Interviewer: The target is cold shock-like protein CspB from Bacillus cereus: MNGKVKWFNNEKGFGFIEMEGSEDVFVHFSAIQSDGYKALEEGQEVSFDITEGNRGPQAANVAKL

The starting minibinder is: DNEEDEEEIEETIEAIEKLMELLENGKVDRSKGFMRLLKLAYRLEKLAKENPLSEERRKEVSKVIERAFKFIEKLLAEDEEEEQQ

Backbone model:
């Protein structure tokens, strides 16, 4: 799935991704596919999978596009 | 841009505080409440950055935002504990 980071707090390591016609999805920094700096910026386009957790749907395998 | 941004700030603060209380008391669904709290904190942070606030107001708003983020971190930690058990 593709979406755009609406907001991400790099100090706390979480935020959410927006998609057209869908609800926003929570993202935690641990879901970011990167060997180095795991951070996202507002407006960053990403691809991701959605997984179900104890707190509802969240992003997994997040890759910067 | 809205001239009503200060009223919106106050409403967002009240919504954040009420939602945290509801989450603590188990009166709302955790997954829906979690996402709503995250979005309210984002909205308040955005409003505070886009509007000129007095020093006291800015400090007050920052404290509410910090409390909301710490609450979110607590919920994340609690979910992790439940998965291990």
């Amino acid at each position: 799935m593709n979406g755009k980071v609406k907001w991400f707090n790099n100090e706390k390591g979480f935020g959410f991704i927006e998609m057209e016609g869908s609800e926003d999805v929570f993202v935690h920094f641990s879901a970011i596919q990167s060997d180095g700096y795991k951070a996202l910026e507002e407006g960053q386009e990403v691809s991701f999978d959605i997984t179900e957790g104890n707190r509802g749907p969240q992003a997994a395998n997040v890759a910067k596009l | 841009d809205n001239e009503e941004d200060e009223e919106e700030i106050e409403e967002t603060i009240e919504a954040i505080e009420k939602l945290m209380e509801l989450l603590e008391n188990g009166k709302v669904d955790r997954s829906k409440g979690f996402m709503r709290l995250l979005k309210l904190a984002y909205r308040l942070e955005k409003l505070a950055k886009e509007n000129p606030l007095s020093e006291e107001r800015r400090k007050e708003v920052s404290k509410v935002i910090e409390r909301a983020f710490k609450f979110i971190e607590k919920l994340l930690a609690e979910d992790e504990e439940e998965e291990q058990q």

The structures here are computed, so every effect on binding is a prediction rather than a measurement.

What does Ser31Ala/Tyr42Phe/Glu45His/Leu76Ile do?

Designer: It leaves predicted binding about the same. On binder helix 3, Ile76 adds target His28 to the leucine's contacts with Phe26 and Arg55. On helix 2, Ala31 and Phe42 keep the old partners, but His45 loses the hydrogen bond to target Trp7. Gains and losses may cancel, and the start remains the running best.

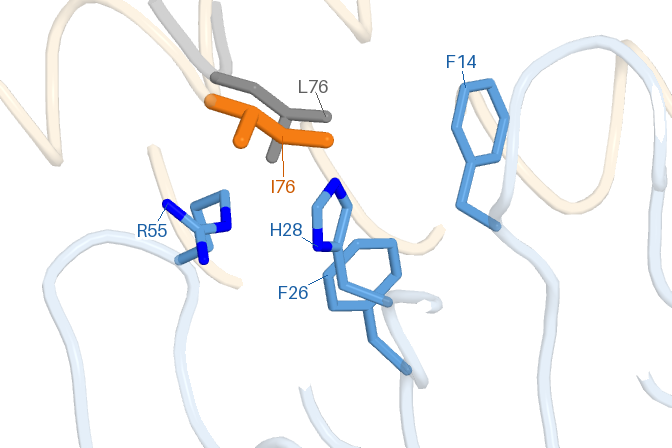
Leu76Ile, with the old side chain gray, the new one orange, and target Phe14, Phe26, His28 and Arg55 blue. Each close-up shows one of several predicted models, with close polar atoms joined by dashes; some don't hold up in repeat predictions, and the text doesn't count them.

Interviewer: And Met35Phe/Tyr42Trp/Asn51Thr/Leu75Met?

Designer: This is a comparable predicted binder, so it is set aside. Binder position 35 trades target Phe16 for Val25 and Phe26, while the larger Trp42 reaches target Lys6 as well as Trp7 and Phe16. Binder positions 51 and 75 make no lasting contact.

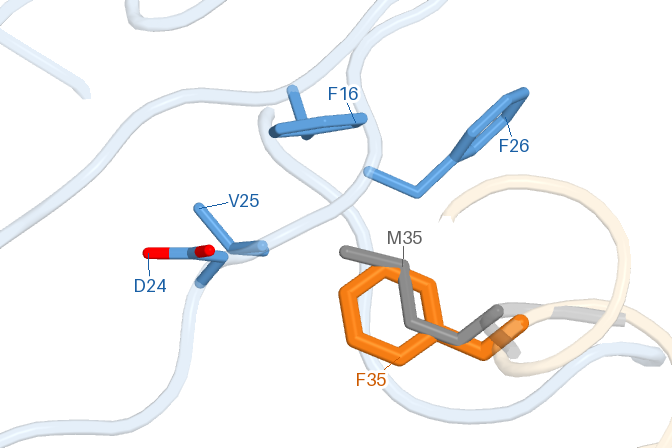
Met35Phe beside target Phe16, Asp24, Val25 and Phe26.

Interviewer: What about Ser31Asp/Asp79Gln?

Designer: Again the prediction hardly moves. Gln79 gives up the aspartate's salt bridge to Arg55, in a target loop, but binder Glu80 forms one instead, which may compensate. Asp31 rests against that arginine as the serine does.

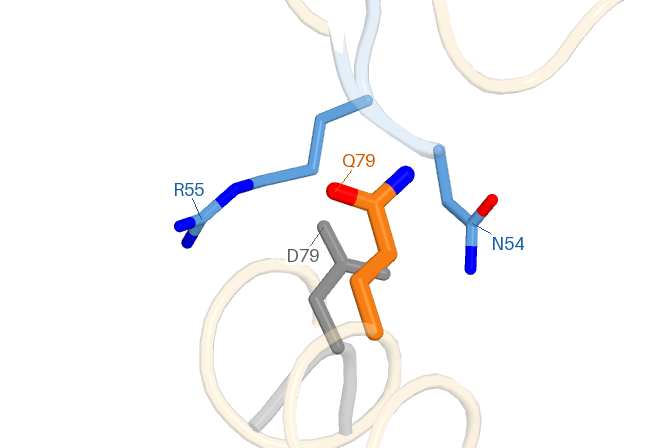
Asp79Gln with target Asn54 and Arg55.

Interviewer: How does Phe34Ile/Leu38Trp/Phe69Leu/Leu76Lys fare?

Designer: It is a far poorer predicted binder, with no reliable placement on the target. In the running best, Leu38 sits among target Trp7, Phe14, Phe16 and Phe26, and the other mutated positions also touch this aromatic patch. A bulky tryptophan or charged lysine might fit badly there, but no single cause is isolated.

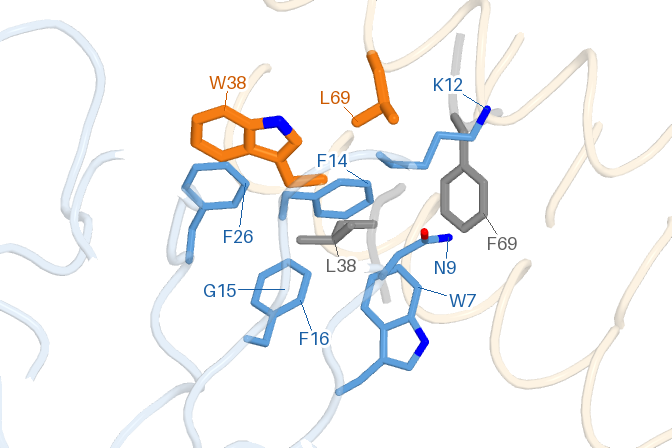
Leu38Trp/Phe69Leu with target residues including Trp7, Phe14, Phe16 and Phe26.

Interviewer: And Tyr42Gln/Phe69Met/Glu82His/Glu83Thr?

Designer: That mutant is a poorer predicted binder. Gln42 and Met69 keep the old partners, and His82 gains a hydrogen bond to target Asn54, so the contacts alone don't explain it. Perhaps the flexible replacements cover target Trp7 less well than the rings do.

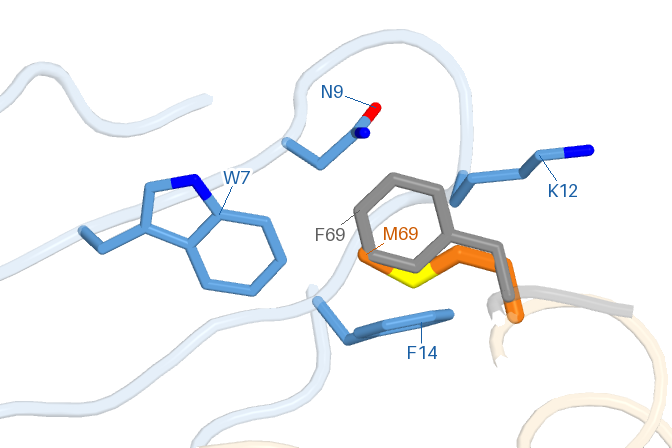
Phe69Met among target Trp7, Asn9, Lys12 and Phe14.

Interviewer: What happens with Phe34Leu/Tyr42Leu?

Designer: The result is a much poorer predicted binder, whose position on the target is uncertain. In the running best, Phe34 lies against target Phe26 and Arg55, and Tyr42 against target Trp7 and Phe16. Leucine is hydrophobic too, so size or flatness probably matters at one or both of these helix 2 sites.

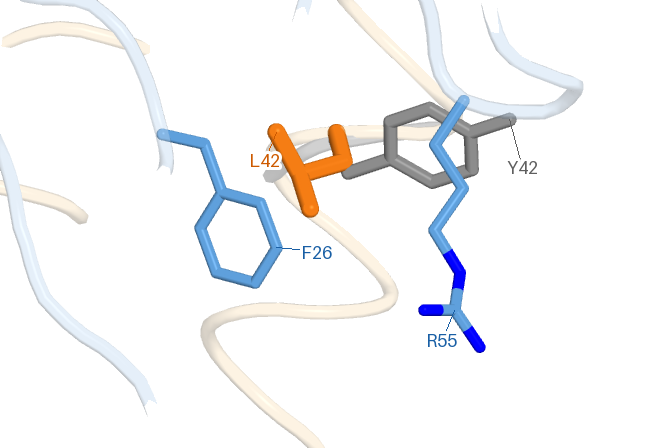
Tyr42Leu, with the old binder overlaid on the new pose, and target Phe26 and Arg55.

Interviewer: And Tyr42Arg/Leu76Ile?

Designer: It makes a poorer predicted binder. Arg42 stays against target Trp7 and Phe16 and forms a salt bridge with the target's own Glu42, but binder Glu45 loses its hydrogen bond to Trp7. Since Ile76 also appears in a neutral mutant, I suspect the loss of the aromatic ring.

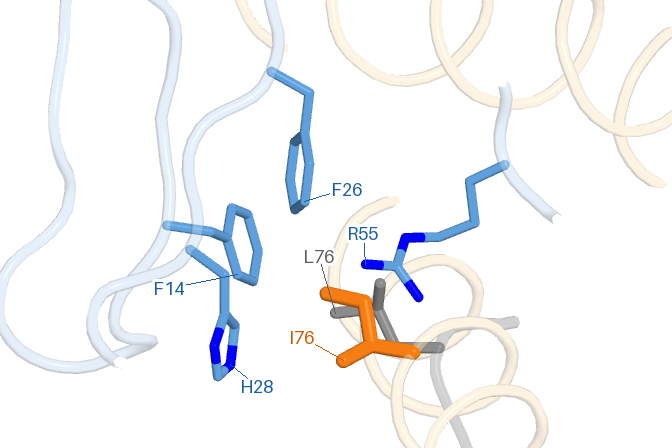
Leu76Ile near target Phe14, Phe26, His28 and Arg55.

Interviewer: What of Glu3Met/Ser31Ala/Glu56Lys/Leu76Ile?

Designer: Predicted binding is essentially unchanged. Binder positions 3 and 56 lie outside the interface, and Ala31 still meets target Arg55. Here Ile76 holds only that arginine, so its reach to target His28 seems to depend on context.

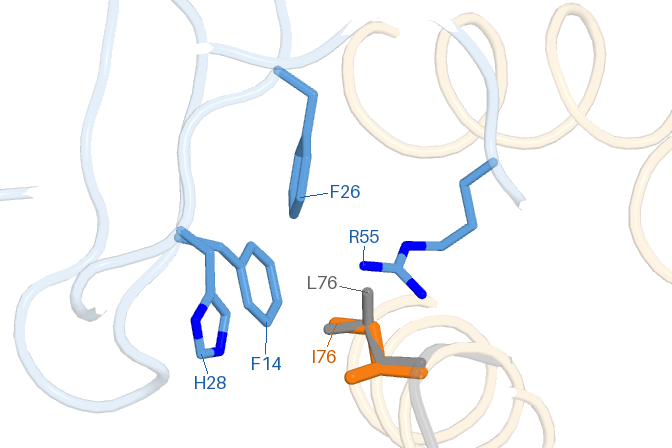
Leu76Ile alongside target Phe14, Phe26, His28 and Arg55.

Interviewer: How about Phe34Leu/Leu76Trp?

Designer: This one is a slightly poorer predicted binder. Trp76 reaches target Gln58 and hydrogen-bonds to His28, but target Arg55 loses both its contact with binder position 34 and its salt bridge to Asp79. Leu34 is compatible with a defined complex here, suggesting that the large drop with Phe34Leu/Tyr42Leu involves position 42.

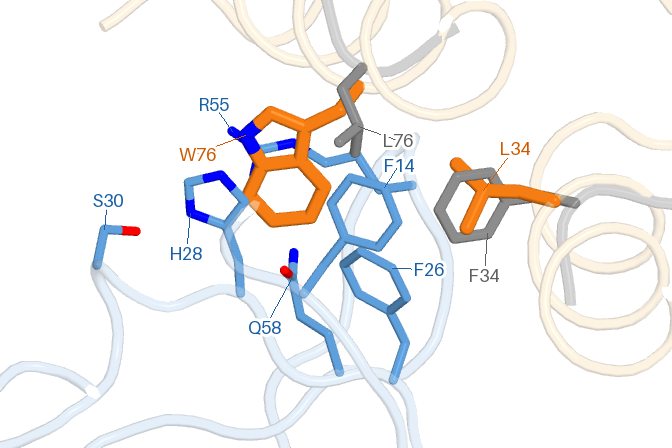
Phe34Leu/Leu76Trp with target residues including Phe26, His28, Arg55 and Gln58.

Interviewer: And Lys39Glu/Tyr42Phe?

Designer: The pair gives a poorer predicted binder. Lys39, on binder helix 2, forms a salt bridge with target Asp24, and glutamate puts a like charge there instead. Repulsion is a plausible cause, since Phe42 keeps the tyrosine's contacts, although binder Glu45 also shifts its hydrogen bond from target Trp7 to Asn9.

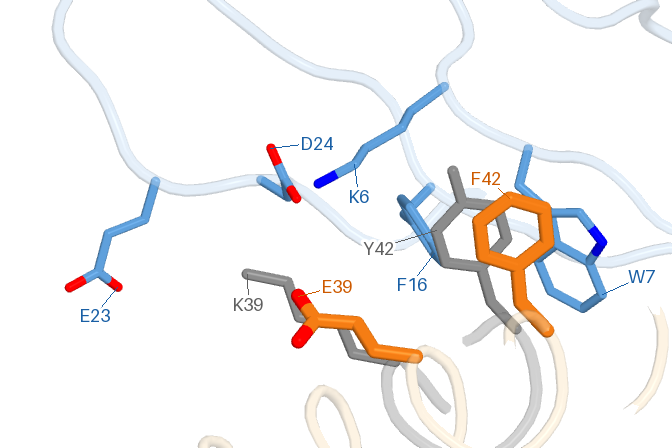
Lys39Glu/Tyr42Phe beside target Lys6, Trp7, Phe16, Glu23 and Asp24.

Interviewer: What does Met35Val/Phe69Trp/Ile72Val/Glu82His give?

Designer: A poorer predicted binder than the start, which is still the running best. Trp69 loses the phenylalanine's contact with target Trp7, the shorter Val35 no longer reaches target Asp24, and binder Leu38 comes away from target Trp7 and Phe14. Together, the size changes may disturb the fit over the aromatic patch.

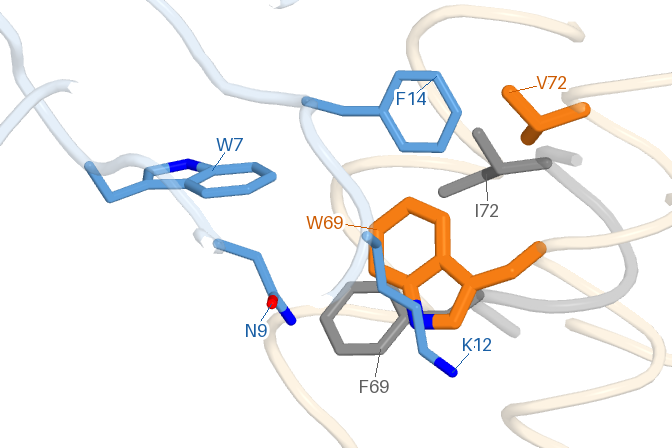
Phe69Trp/Ile72Val with target Trp7, Asn9, Lys12 and Phe14.

Interviewer: And Phe69Leu/Lys70Asp?

Designer: This is a slightly better predicted binder, and it becomes the running best. On binder helix 3, Leu69 keeps target Trp7, Lys12 and Phe14 and adds Asn9. Asp70 forms a salt bridge with target Lys12, where the old lysine has no steady partner. Binder Ala41 and Glu45 also settle against Trp7. Charge pairing, a closer fit or both could be responsible.

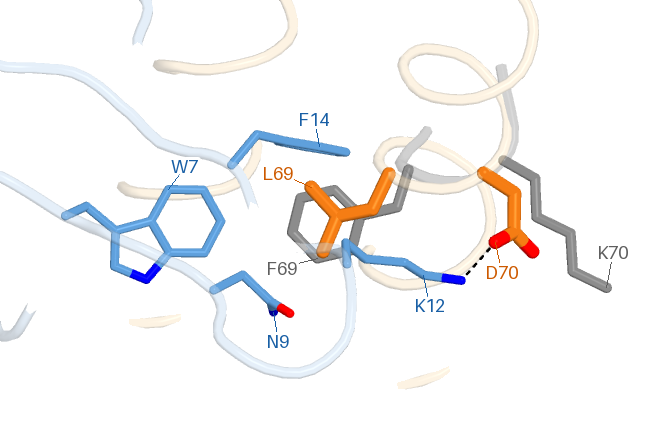
Phe69Leu/Lys70Asp among target Trp7, Asn9, Lys12 and Phe14.

Interviewer: On that background, what about Ser31Ala/Glu45Asp/Lys46Arg/Glu66Gln?

Designer: It is neither a better nor a poorer predicted binder, and is not kept. The shorter Asp45 touches target Trp7 without the hydrogen bond, and Arg46 sits near the like-charged target Lys6. Gln66 loses a salt bridge to target Lys12 but also removes a negative charge beside target Glu11, possibly an even trade.

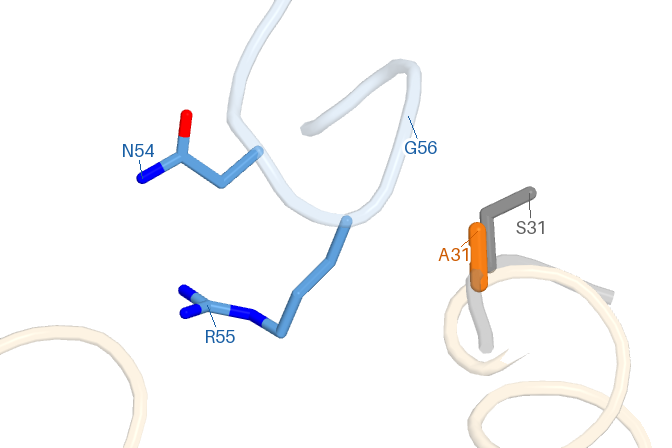
Ser31Ala near target Asn54, Arg55 and Gly56.

Interviewer: And Ser31Ala/Tyr42Trp/Lys46Arg/Leu76Ile?

Designer: By a small margin it is a better predicted binder, so all these mutations carry forward. Trp42 offers a broader ring to the same target Lys6, Trp7 and Phe16. Arg46 gains a salt bridge to target Glu42, Ile76 adds target His28, and Ala31 stays on target Arg55. Each mutation also occurs in an earlier neutral mutant, so the benefit may depend on the combination.

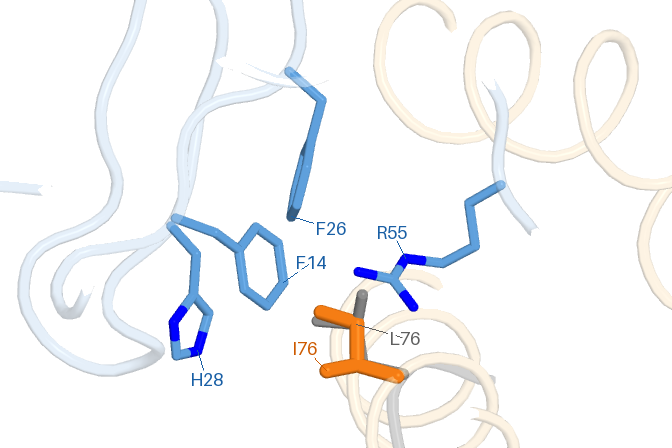
Leu76Ile with target Phe14, Phe26, His28 and Arg55.

Interviewer: How does Leu19Met/Trp42Phe/Asn51Thr/Leu69Phe compare?

Designer: It comes out a slightly poorer predicted binder. Phe42 and Phe69 keep the same partners, and binder positions 19 and 51 are off the interface. Binder Glu45 lies less snugly against target Trp7, and Arg46 comes near target Lys6. These shifts may contribute, but the contacts offer no firm explanation.

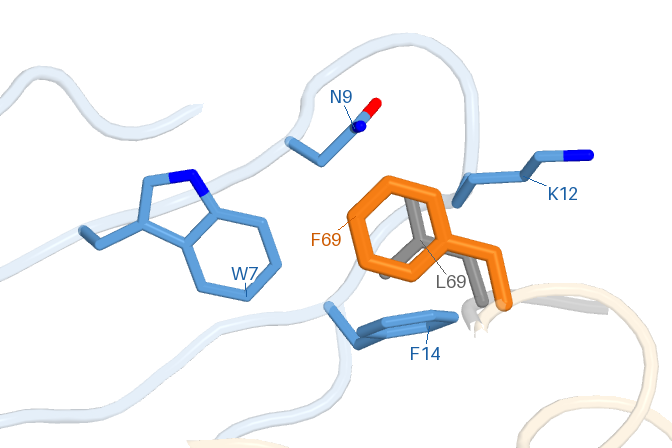
Leu69Phe beside target Trp7, Asn9, Lys12 and Phe14.

Interviewer: What about Glu45Phe/Glu73Ser?

Designer: Predicted binding holds level, and the running best stays. Phe45 lies against target Trp7 but cannot hydrogen-bond to it, and Ser73 loses the salt bridge to target Lys12. New nonpolar contact, including binder Ala41 against Trp7, may offset those losses.

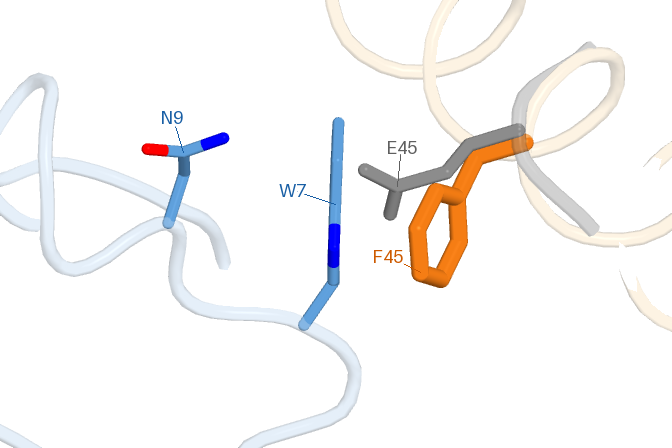
Glu45Phe with target Trp7 and Asn9.

Interviewer: And Arg30Thr/Ala31Asp/Arg46His/Glu73Asp?

Designer: Those yield a poorer predicted binder. His46 loses the salt bridge to target Glu42, though binder Lys49 picks one up. Asp73 keeps its charge but appears too short to pair with target Lys12. Asp31 only grazes target Asn54 and Arg55, and Thr30 has no steady contact. Several small losses probably add up.

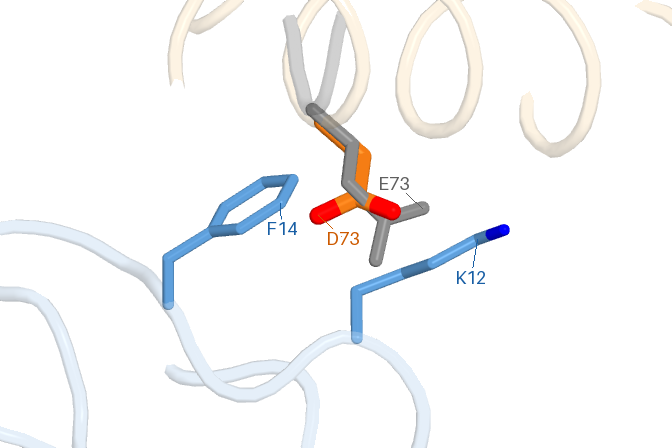
Glu73Asp near target Lys12 and Phe14.

Interviewer: What does Asp1Ser/Glu55Pro/Ser62Gly/Glu66Met do?

Designer: It produces a better predicted binder and the new running best. Binder positions 1, 55 and 62 make no steady target contact before or after. Met66 merely brushes target Lys12, giving up a salt bridge, but it removes the like charge near target Glu11. Relief of repulsion might help, yet the neutral mutant containing Glu66Gln removes that charge too. The contacts leave this gain largely unexplained.

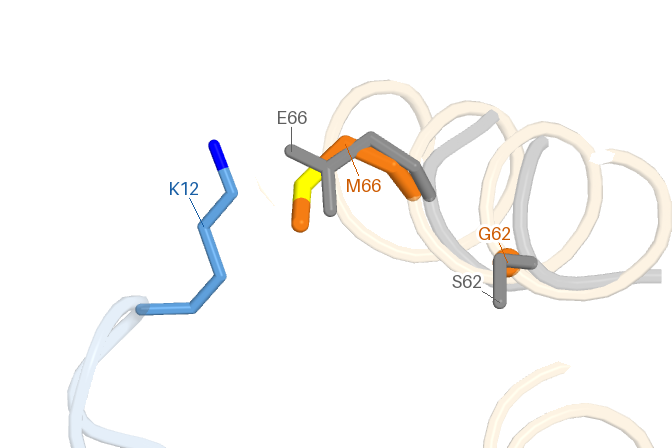
Ser62Gly/Glu66Met with target Lys12.

Interviewer: Which design is best overall?

Designer: That one, combining Phe69Leu/Lys70Asp, Ser31Ala/Tyr42Trp/Lys46Arg/Leu76Ile and Asp1Ser/Glu55Pro/Ser62Gly/Glu66Met. It is a far better predicted binder than the start, with moderate confidence in its modelled interface.

Its sequence is: SNEEDEEEIEETIEAIEKLMELLENGKVDRAKGFMRLLKLAWRLERLAKENPLSPERRKEVGKVIMRALDFIEKLIAEDEEEEQQ

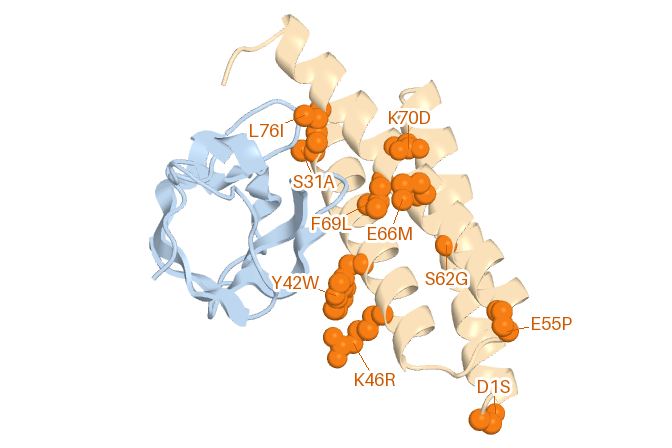
The whole final complex, with the target pale blue, the binder pale orange and side chains that differ from the start as orange spheres.

Interviewer: So what does this target want from a binder?

Designer: The predictions favor hydrophobic side chains on binder helices 2 and 3 covering the target's strand residues Trp7, Phe14, Phe16 and Phe26. Binder Leu38 sits in the middle, with aromatic rings at 34 and 42 and medium-sized aliphatic residues around it: Met35, Leu69, Ile72, and isoleucine or leucine at 76.

At the rim, they favor complementary charges: binder Lys39 for target Asp24, binder Asp70 and Glu73 for target Lys12, and binder Asp79 for target Arg55. Binder Glu45 hydrogen-bonds to target Trp7, though mutants replacing it, Glu73 or Asp79 can hold level.

They disfavor mutants with a non-aromatic residue at binder position 42, a negative charge at 39, or tryptophan at 38 or 69, and those with a smaller side chain at 34. Because the mutations come in groups, each of these preferences is an inference.